Substitutions in a nanobody modeled against HypA

The nanobody covers a largely helical surface of HypA, a hydrogenase maturation factor from Alphaproteobacteria, where exposed hydrophobic side chains lie among charged residues and adjoining loops. Every complex described here is a computed model, and every effect on binding is a prediction rather than a measurement.

Target: MHELTICANLIELLDGERRRRGFRTVKRLRLEIGRFSCLDPEALRFAFEISSRDTFLHAAALEIERPPGRATCLDCGAAVEVESRLDACPHCGGVRLDPTGGDRMRLIEMEVR

Starting nanobody: QVQLQESGGGLVQAGGSLRLSCAASGNISGITSIGWYRQAPGKEREFVAAISSNGYTMYADSVKGRFTISRDNAKNTVYLQMNSLKPEDTAVYYCASAREPYWGQGTQVTVSS

Residues are numbered sequentially along each chain, not by an antibody scheme. All substitutions are in the nanobody. Each step is compared with the parent, the best design up to that point.

Step 1. A98W enlarges a CDR3 alanine that rests against target Glu49. The variant underperforms in silico. It has no reliable docked position, possibly because the indole is too large for this site.

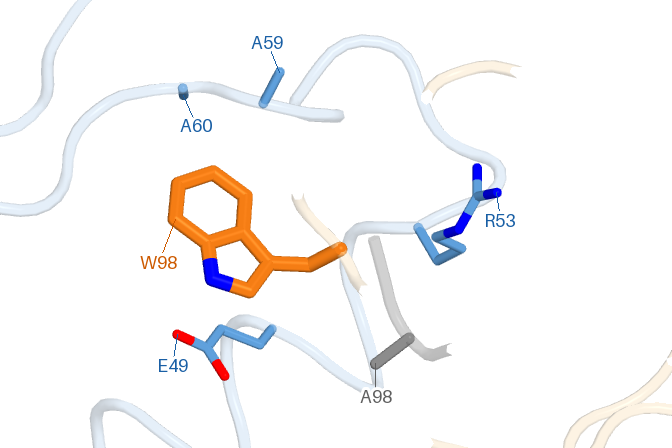
A98W near target Glu49, Arg53, Ala59 and Ala60, with the old side chain gray, the new one orange and target residues blue. Here and below, any dashes link polar atoms that lie close in one sampled model; the discussion ignores those that don't recur across predictions.

Step 2. S33N, A98Q and R99L are made together. In CDR1, Ser33 touches target Phe46 and hydrogen-bonds to Glu49; in CDR3, Ala98 meets target Glu49 and Arg99 makes a backbone hydrogen bond with His58. The combination is predicted to impair binding severely. The complex is too uncertain to reveal which substitution is responsible.

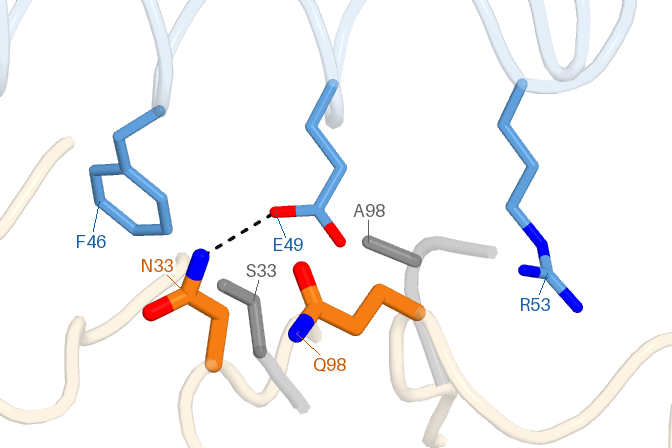
S33N and A98Q with target Phe46, Glu49 and Arg53.

Step 3. S33N is combined with A98L and P101G. Ser33 contacts target Phe46 and Glu49, Ala98 touches Glu49, and Pro101 only grazes Arg53. This design outperforms the parent in silico and replaces it. Asn33 keeps the serine's contacts, while Leu98 spans target Phe46, Glu49 and Ile50, plausibly burying more hydrophobic surface. Gly101 forms a backbone hydrogen bond with target Arg53 as Ser97, Glu100 and Tyr102 lose theirs. Elsewhere in the nanobody, Tyr37 bonds to the target's Ile50 backbone, Arg45 forms a salt bridge with target Asp54, and Met58 reaches target Ala43. No single substitution can be credited.

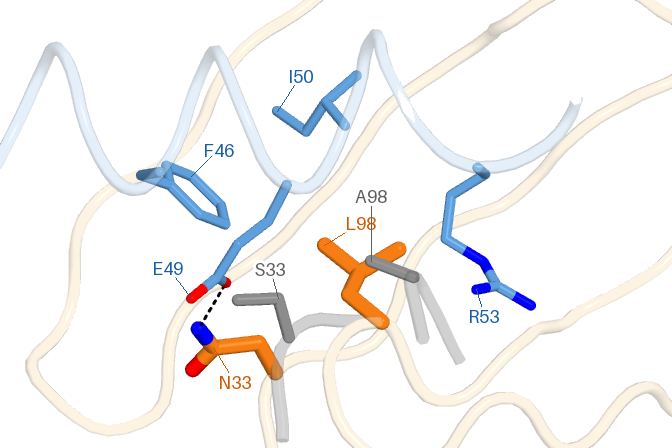
A98L and S33N with target Phe46, Glu49, Ile50 and Arg53.

Step 4. M58W and L98M alter two hydrophobic contacts. Met58 in CDR2 lies against target Leu4, Ala43, Phe46, Ala47 and Ile50, and Leu98 against Phe46, Glu49 and Ile50. The pair is expected to hurt badly. No dependable binding mode emerges; a rigid tryptophan may not fit where methionine bends, though either change could contribute.

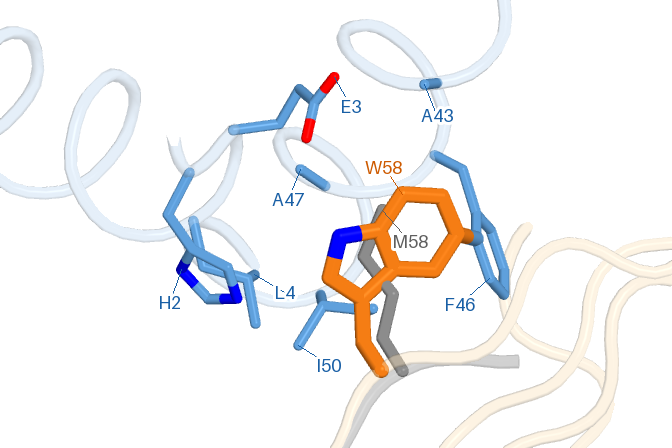
M58W among target Leu4, Ala43, Phe46, Ala47 and Ile50.

Step 5. N33R replaces the asparagine that touches target Phe46 and hydrogen-bonds to Glu49. Predicted binding is heavily impaired, and the nanobody cannot be placed with confidence. Although arginine complements glutamate in charge, it is probably too long here.

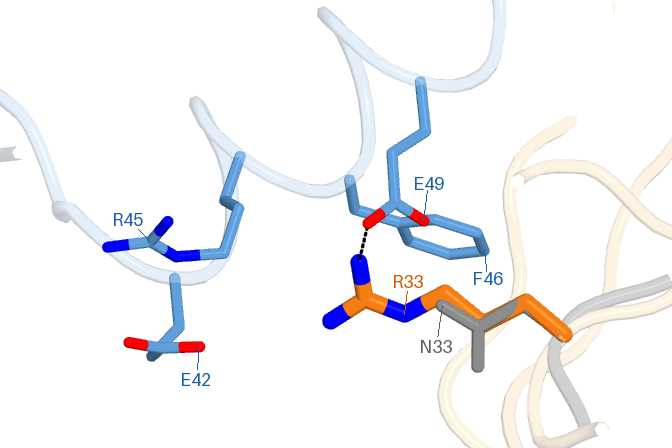
N33R near target Glu42, Arg45, Phe46 and Glu49.

Step 6. M58W is paired with L98I, at the two residues that share target Phe46 and Ile50. The variant greatly underperforms in silico, with no settled orientation. Tryptophan is the common suspect in steps 4 and 6, but both also remove Leu98.

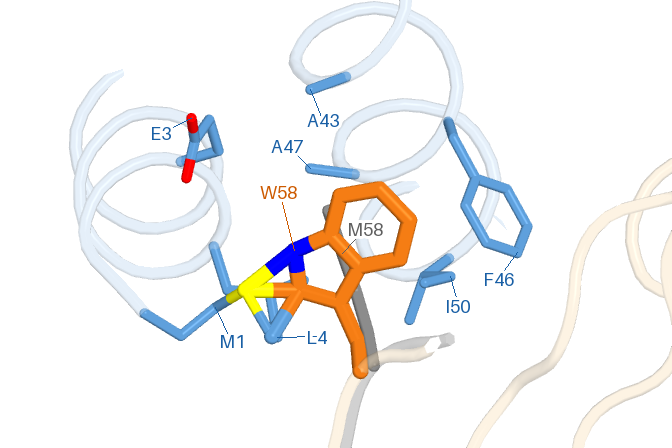
M58W with target Met1, Leu4, Ala43, Phe46, Ala47 and Ile50.

Step 7. A50S and Y56H both fall in CDR2. Ala50 sits against target Phe46 and Ile50, while Tyr56 hydrogen-bonds to target Asp40 and lies along Glu42, Ala43 and Phe46. Together they are expected to hurt considerably. The modeled arrangement is unreliable. Both make a contact with Phe46 more polar, which may be the cost.

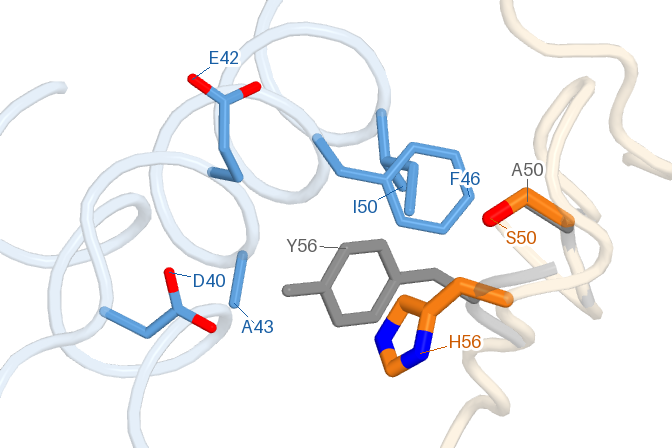
Y56H and A50S, laid onto the parent's pose, with target Asp40, Glu42, Ala43, Phe46 and Ile50.

Step 8. S52I enlarges a CDR2 serine that touches target Phe46. It is predicted to impair binding sharply, and no convincing complex forms. A branched side chain may crowd the aromatic ring despite being hydrophobic.

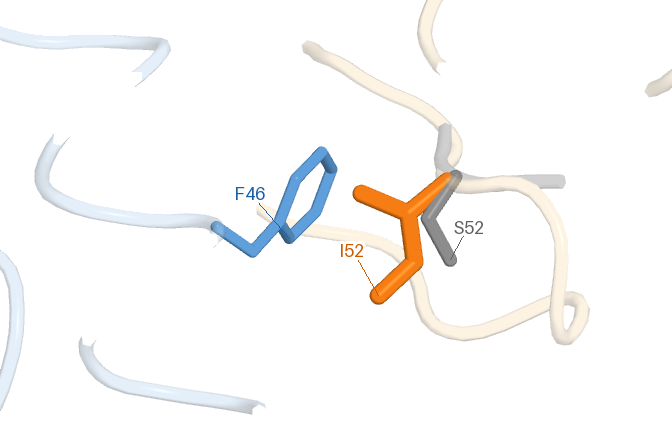
S52I, laid onto the parent's pose, beside target Phe46.

Step 9. T57I changes a CDR2 threonine that only brushes target Phe46. The substitution is expected to help and is carried forward. Isoleucine makes equally marginal contact, so the interface does not explain the gain.

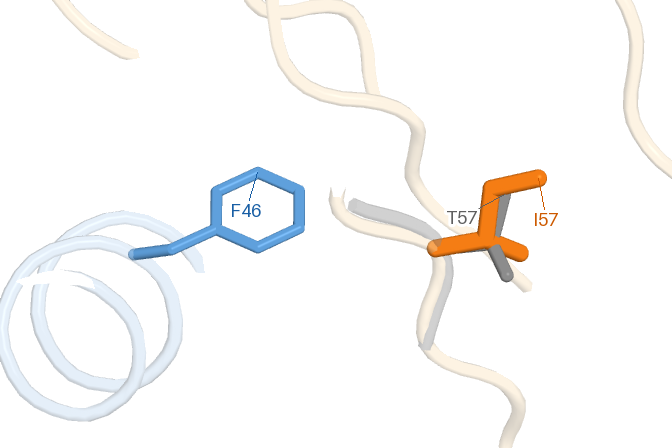
T57I near target Phe46.

Step 10. Y56V accompanies R99N. Tyr56 contacts target Asp40, Glu42, Ala43 and Phe46, and Arg99 now forms a salt bridge with target Glu49. In silico, the pair underperforms by a wide margin. Its placement is uncertain; the shorter side chains may cost packing, charge pairing or both.

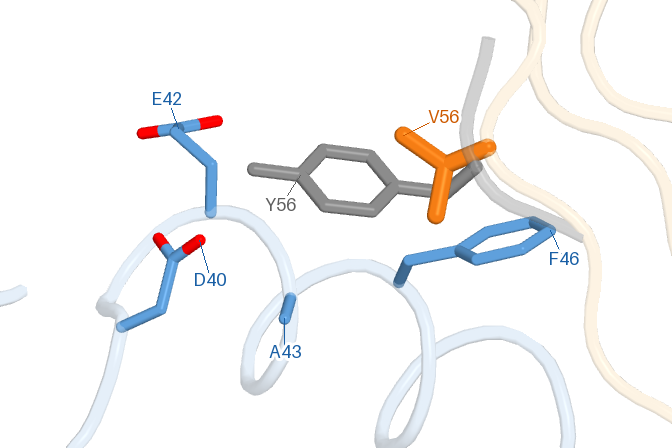
Y56V, laid onto the parent's pose, with target Asp40, Glu42, Ala43 and Phe46.

Step 11. M58L alone replaces the methionine covering target Leu4, Ala43, Phe46, Ala47 and Ile50. Binding is predicted to be much impaired. Leucine keeps these contacts except Ala43, and the salt bridge from nanobody Arg45 to target Asp54 disappears. Methionine's longer, unbranched chain seems to fit this patch better.

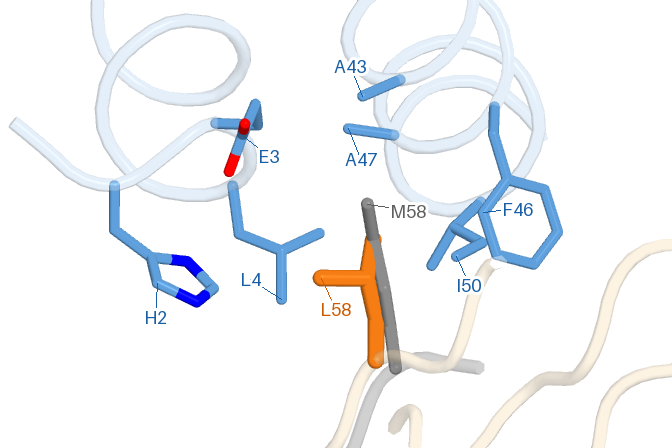
M58L among target Leu4, Ala43, Phe46, Ala47 and Ile50.

Step 12. I28T in CDR1 and E100P in CDR3 change residues with no persistent target contact. They are predicted to improve binding, and this design becomes the parent. Neither new residue engages the target steadily, but CDR3 contacts shift. Ser97 takes over a backbone hydrogen bond with target Arg53 from Leu98, and Arg99 trades its salt bridge for hydrogen bonds to target Ser52 and the His58 backbone. Proline may shape the loop, although its effect is not separated from that of I28T.

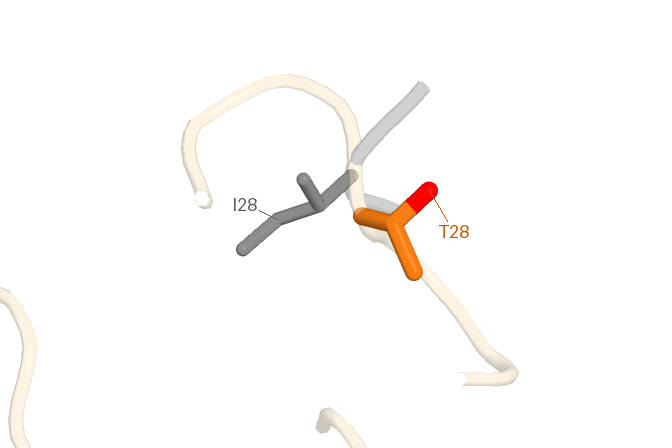
I28T, with no target residue close enough to be drawn.

Step 13. M58L is made in the new parent, where Met58 covers the same hydrophobic patch. It underperforms in silico, though less severely than before. The contact with target Ala43 and the salt bridge to Asp54 are again lost, supporting a preference for methionine's shape.

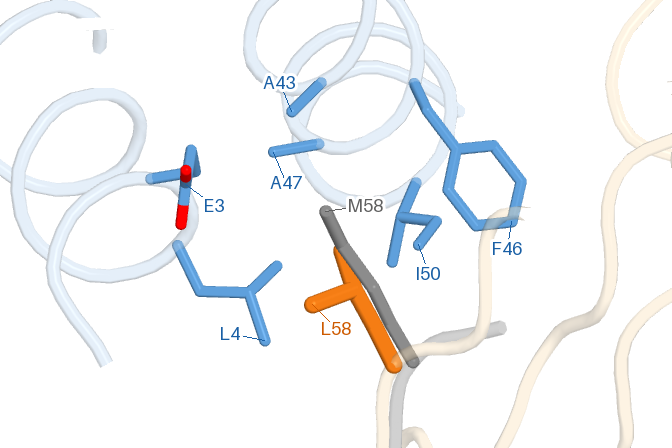
M58L with target Glu3, Leu4, Ala43, Phe46, Ala47 and Ile50.

Step 14. Y56N, L98R and Y102S are combined. Tyr56 contacts target Asp40, Glu42, Ala43 and Phe46; Leu98 covers Phe46, Glu49 and Ile50; and Tyr102 makes a backbone hydrogen bond with Arg53. The set is expected to hurt substantially. Asn56 retains only target Phe46, Ser102 has no lasting contact, and Arg99 loses its hold on target Glu49, Ser52 and His58. Arg98 hydrogen-bonds to target Ser52 and the Glu49 backbone, but leaves Phe46 and Ile50 and approaches the positive Arg53. Lost packing and charge repulsion probably outweigh the new bonds.

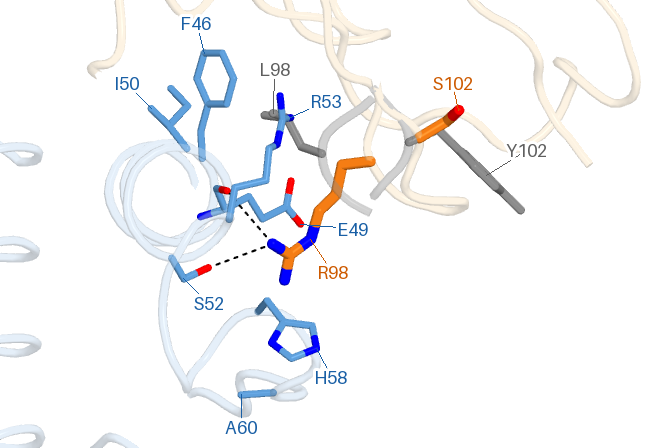
L98R and Y102S with target Phe46, Glu49, Ile50, Ser52, Arg53 and His58.

Step 15. S52A and L98V trim nanobody Ser52, which touches target Phe46, and Leu98, which spans Phe46, Glu49 and Ile50. A large impairment of binding is predicted. Ala52 still meets target Phe46, but Val98 reaches only Glu49, and nanobody Arg45 and Trp103 both lose target Asp54. Valine appears too short, though the missing serine hydroxyl may also matter.

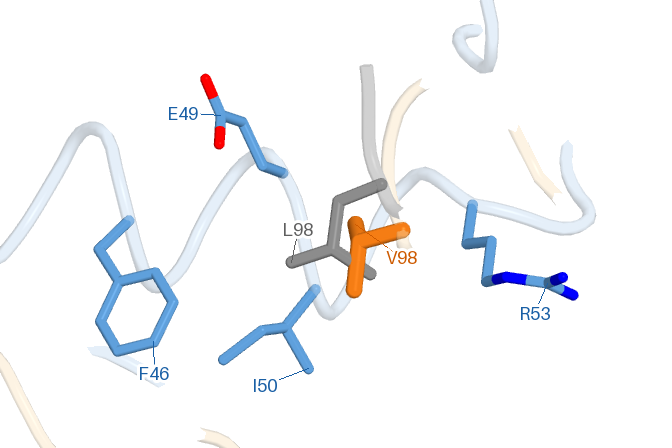
L98V with target Phe46, Glu49, Ile50 and Arg53.

Step 16. S52Y introduces an aromatic ring where serine meets target Phe46. The parent far outperforms this variant in silico. As with isoleucine, no trustworthy complex results, suggesting little spare room.

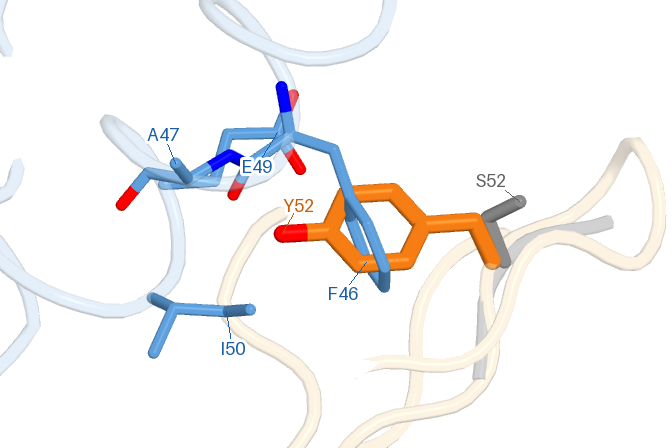
S52Y, laid onto the parent's pose, with target Phe46, Ala47, Glu49 and Ile50.

Step 17. Y56L replaces the tyrosine that hydrogen-bonds to target Asp40 and contacts Glu42, Ala43 and Phe46. Predicted binding is essentially unchanged, and the parent is retained. Leucine touches only target Glu42 and Phe46, suggesting that the bond to Asp40 is dispensable when enough hydrophobic contact remains.

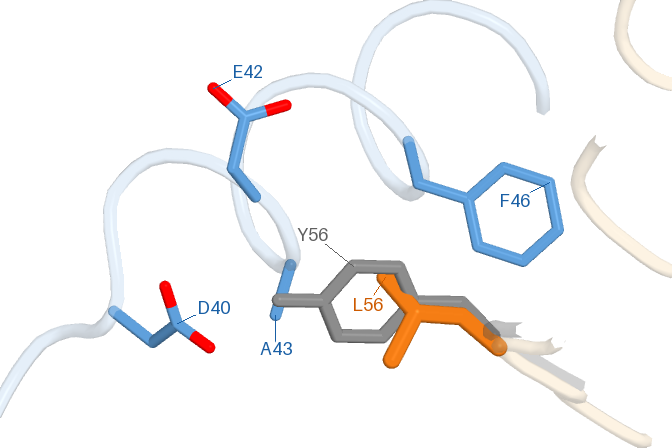
Y56L with target Asp40, Glu42, Ala43 and Phe46.

The best design is that of step 12, carrying I28T, S33N, T57I, A98L, E100P and P101G. It far outperforms the starting nanobody in silico, although its modeled interface is only moderately confident.

Final nanobody: QVQLQESGGGLVQAGGSLRLSCAASGNTSGITNIGWYRQAPGKEREFVAAISSNGYIMYADSVKGRFTISRDNAKNTVYLQMNSLKPEDTAVYYCASLRPGYWGQGTQVTVSS

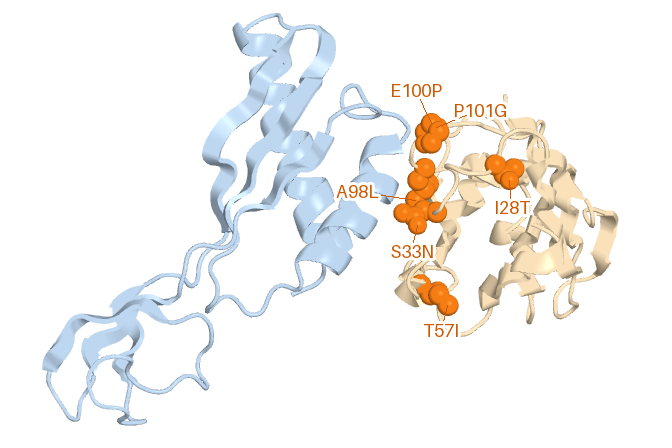
The final complex, with the target pale blue, the nanobody pale orange and side chains that differ from the start as orange spheres.

The predictions favor close-fitting cover of target Phe46 and Ile50, extending to Leu4, Ala43 and Ala47. On the nanobody, this means flexible methionine at 58, leucine at 98, Phe47 alongside, and small residues such as Ala50 and Ser52. Position 56 accepts tyrosine or leucine, and isoleucine is preferred to threonine at 57.

Around that core, the favored model uses polar contacts. Asn33 hydrogen-bonds to target Glu49, Arg99 bonds to target Ser52 and the backbone of Leu57, His58 and Ala60, and nanobody Arg45 pairs with target Asp54. Target Arg53 is held by CDR3 backbone hydrogen bonds and flanked by nanobody Tyr37 and Trp103.

The clearest predicted penalties come from bulk at nanobody position 52, arginine at 33, leucine at 58 and tryptophan at 98. Tryptophan at 58, polar replacements at 50 and 56, short or charged residues at 98, and loss of Arg99 also look unfavorable, but that evidence comes only from combined substitutions.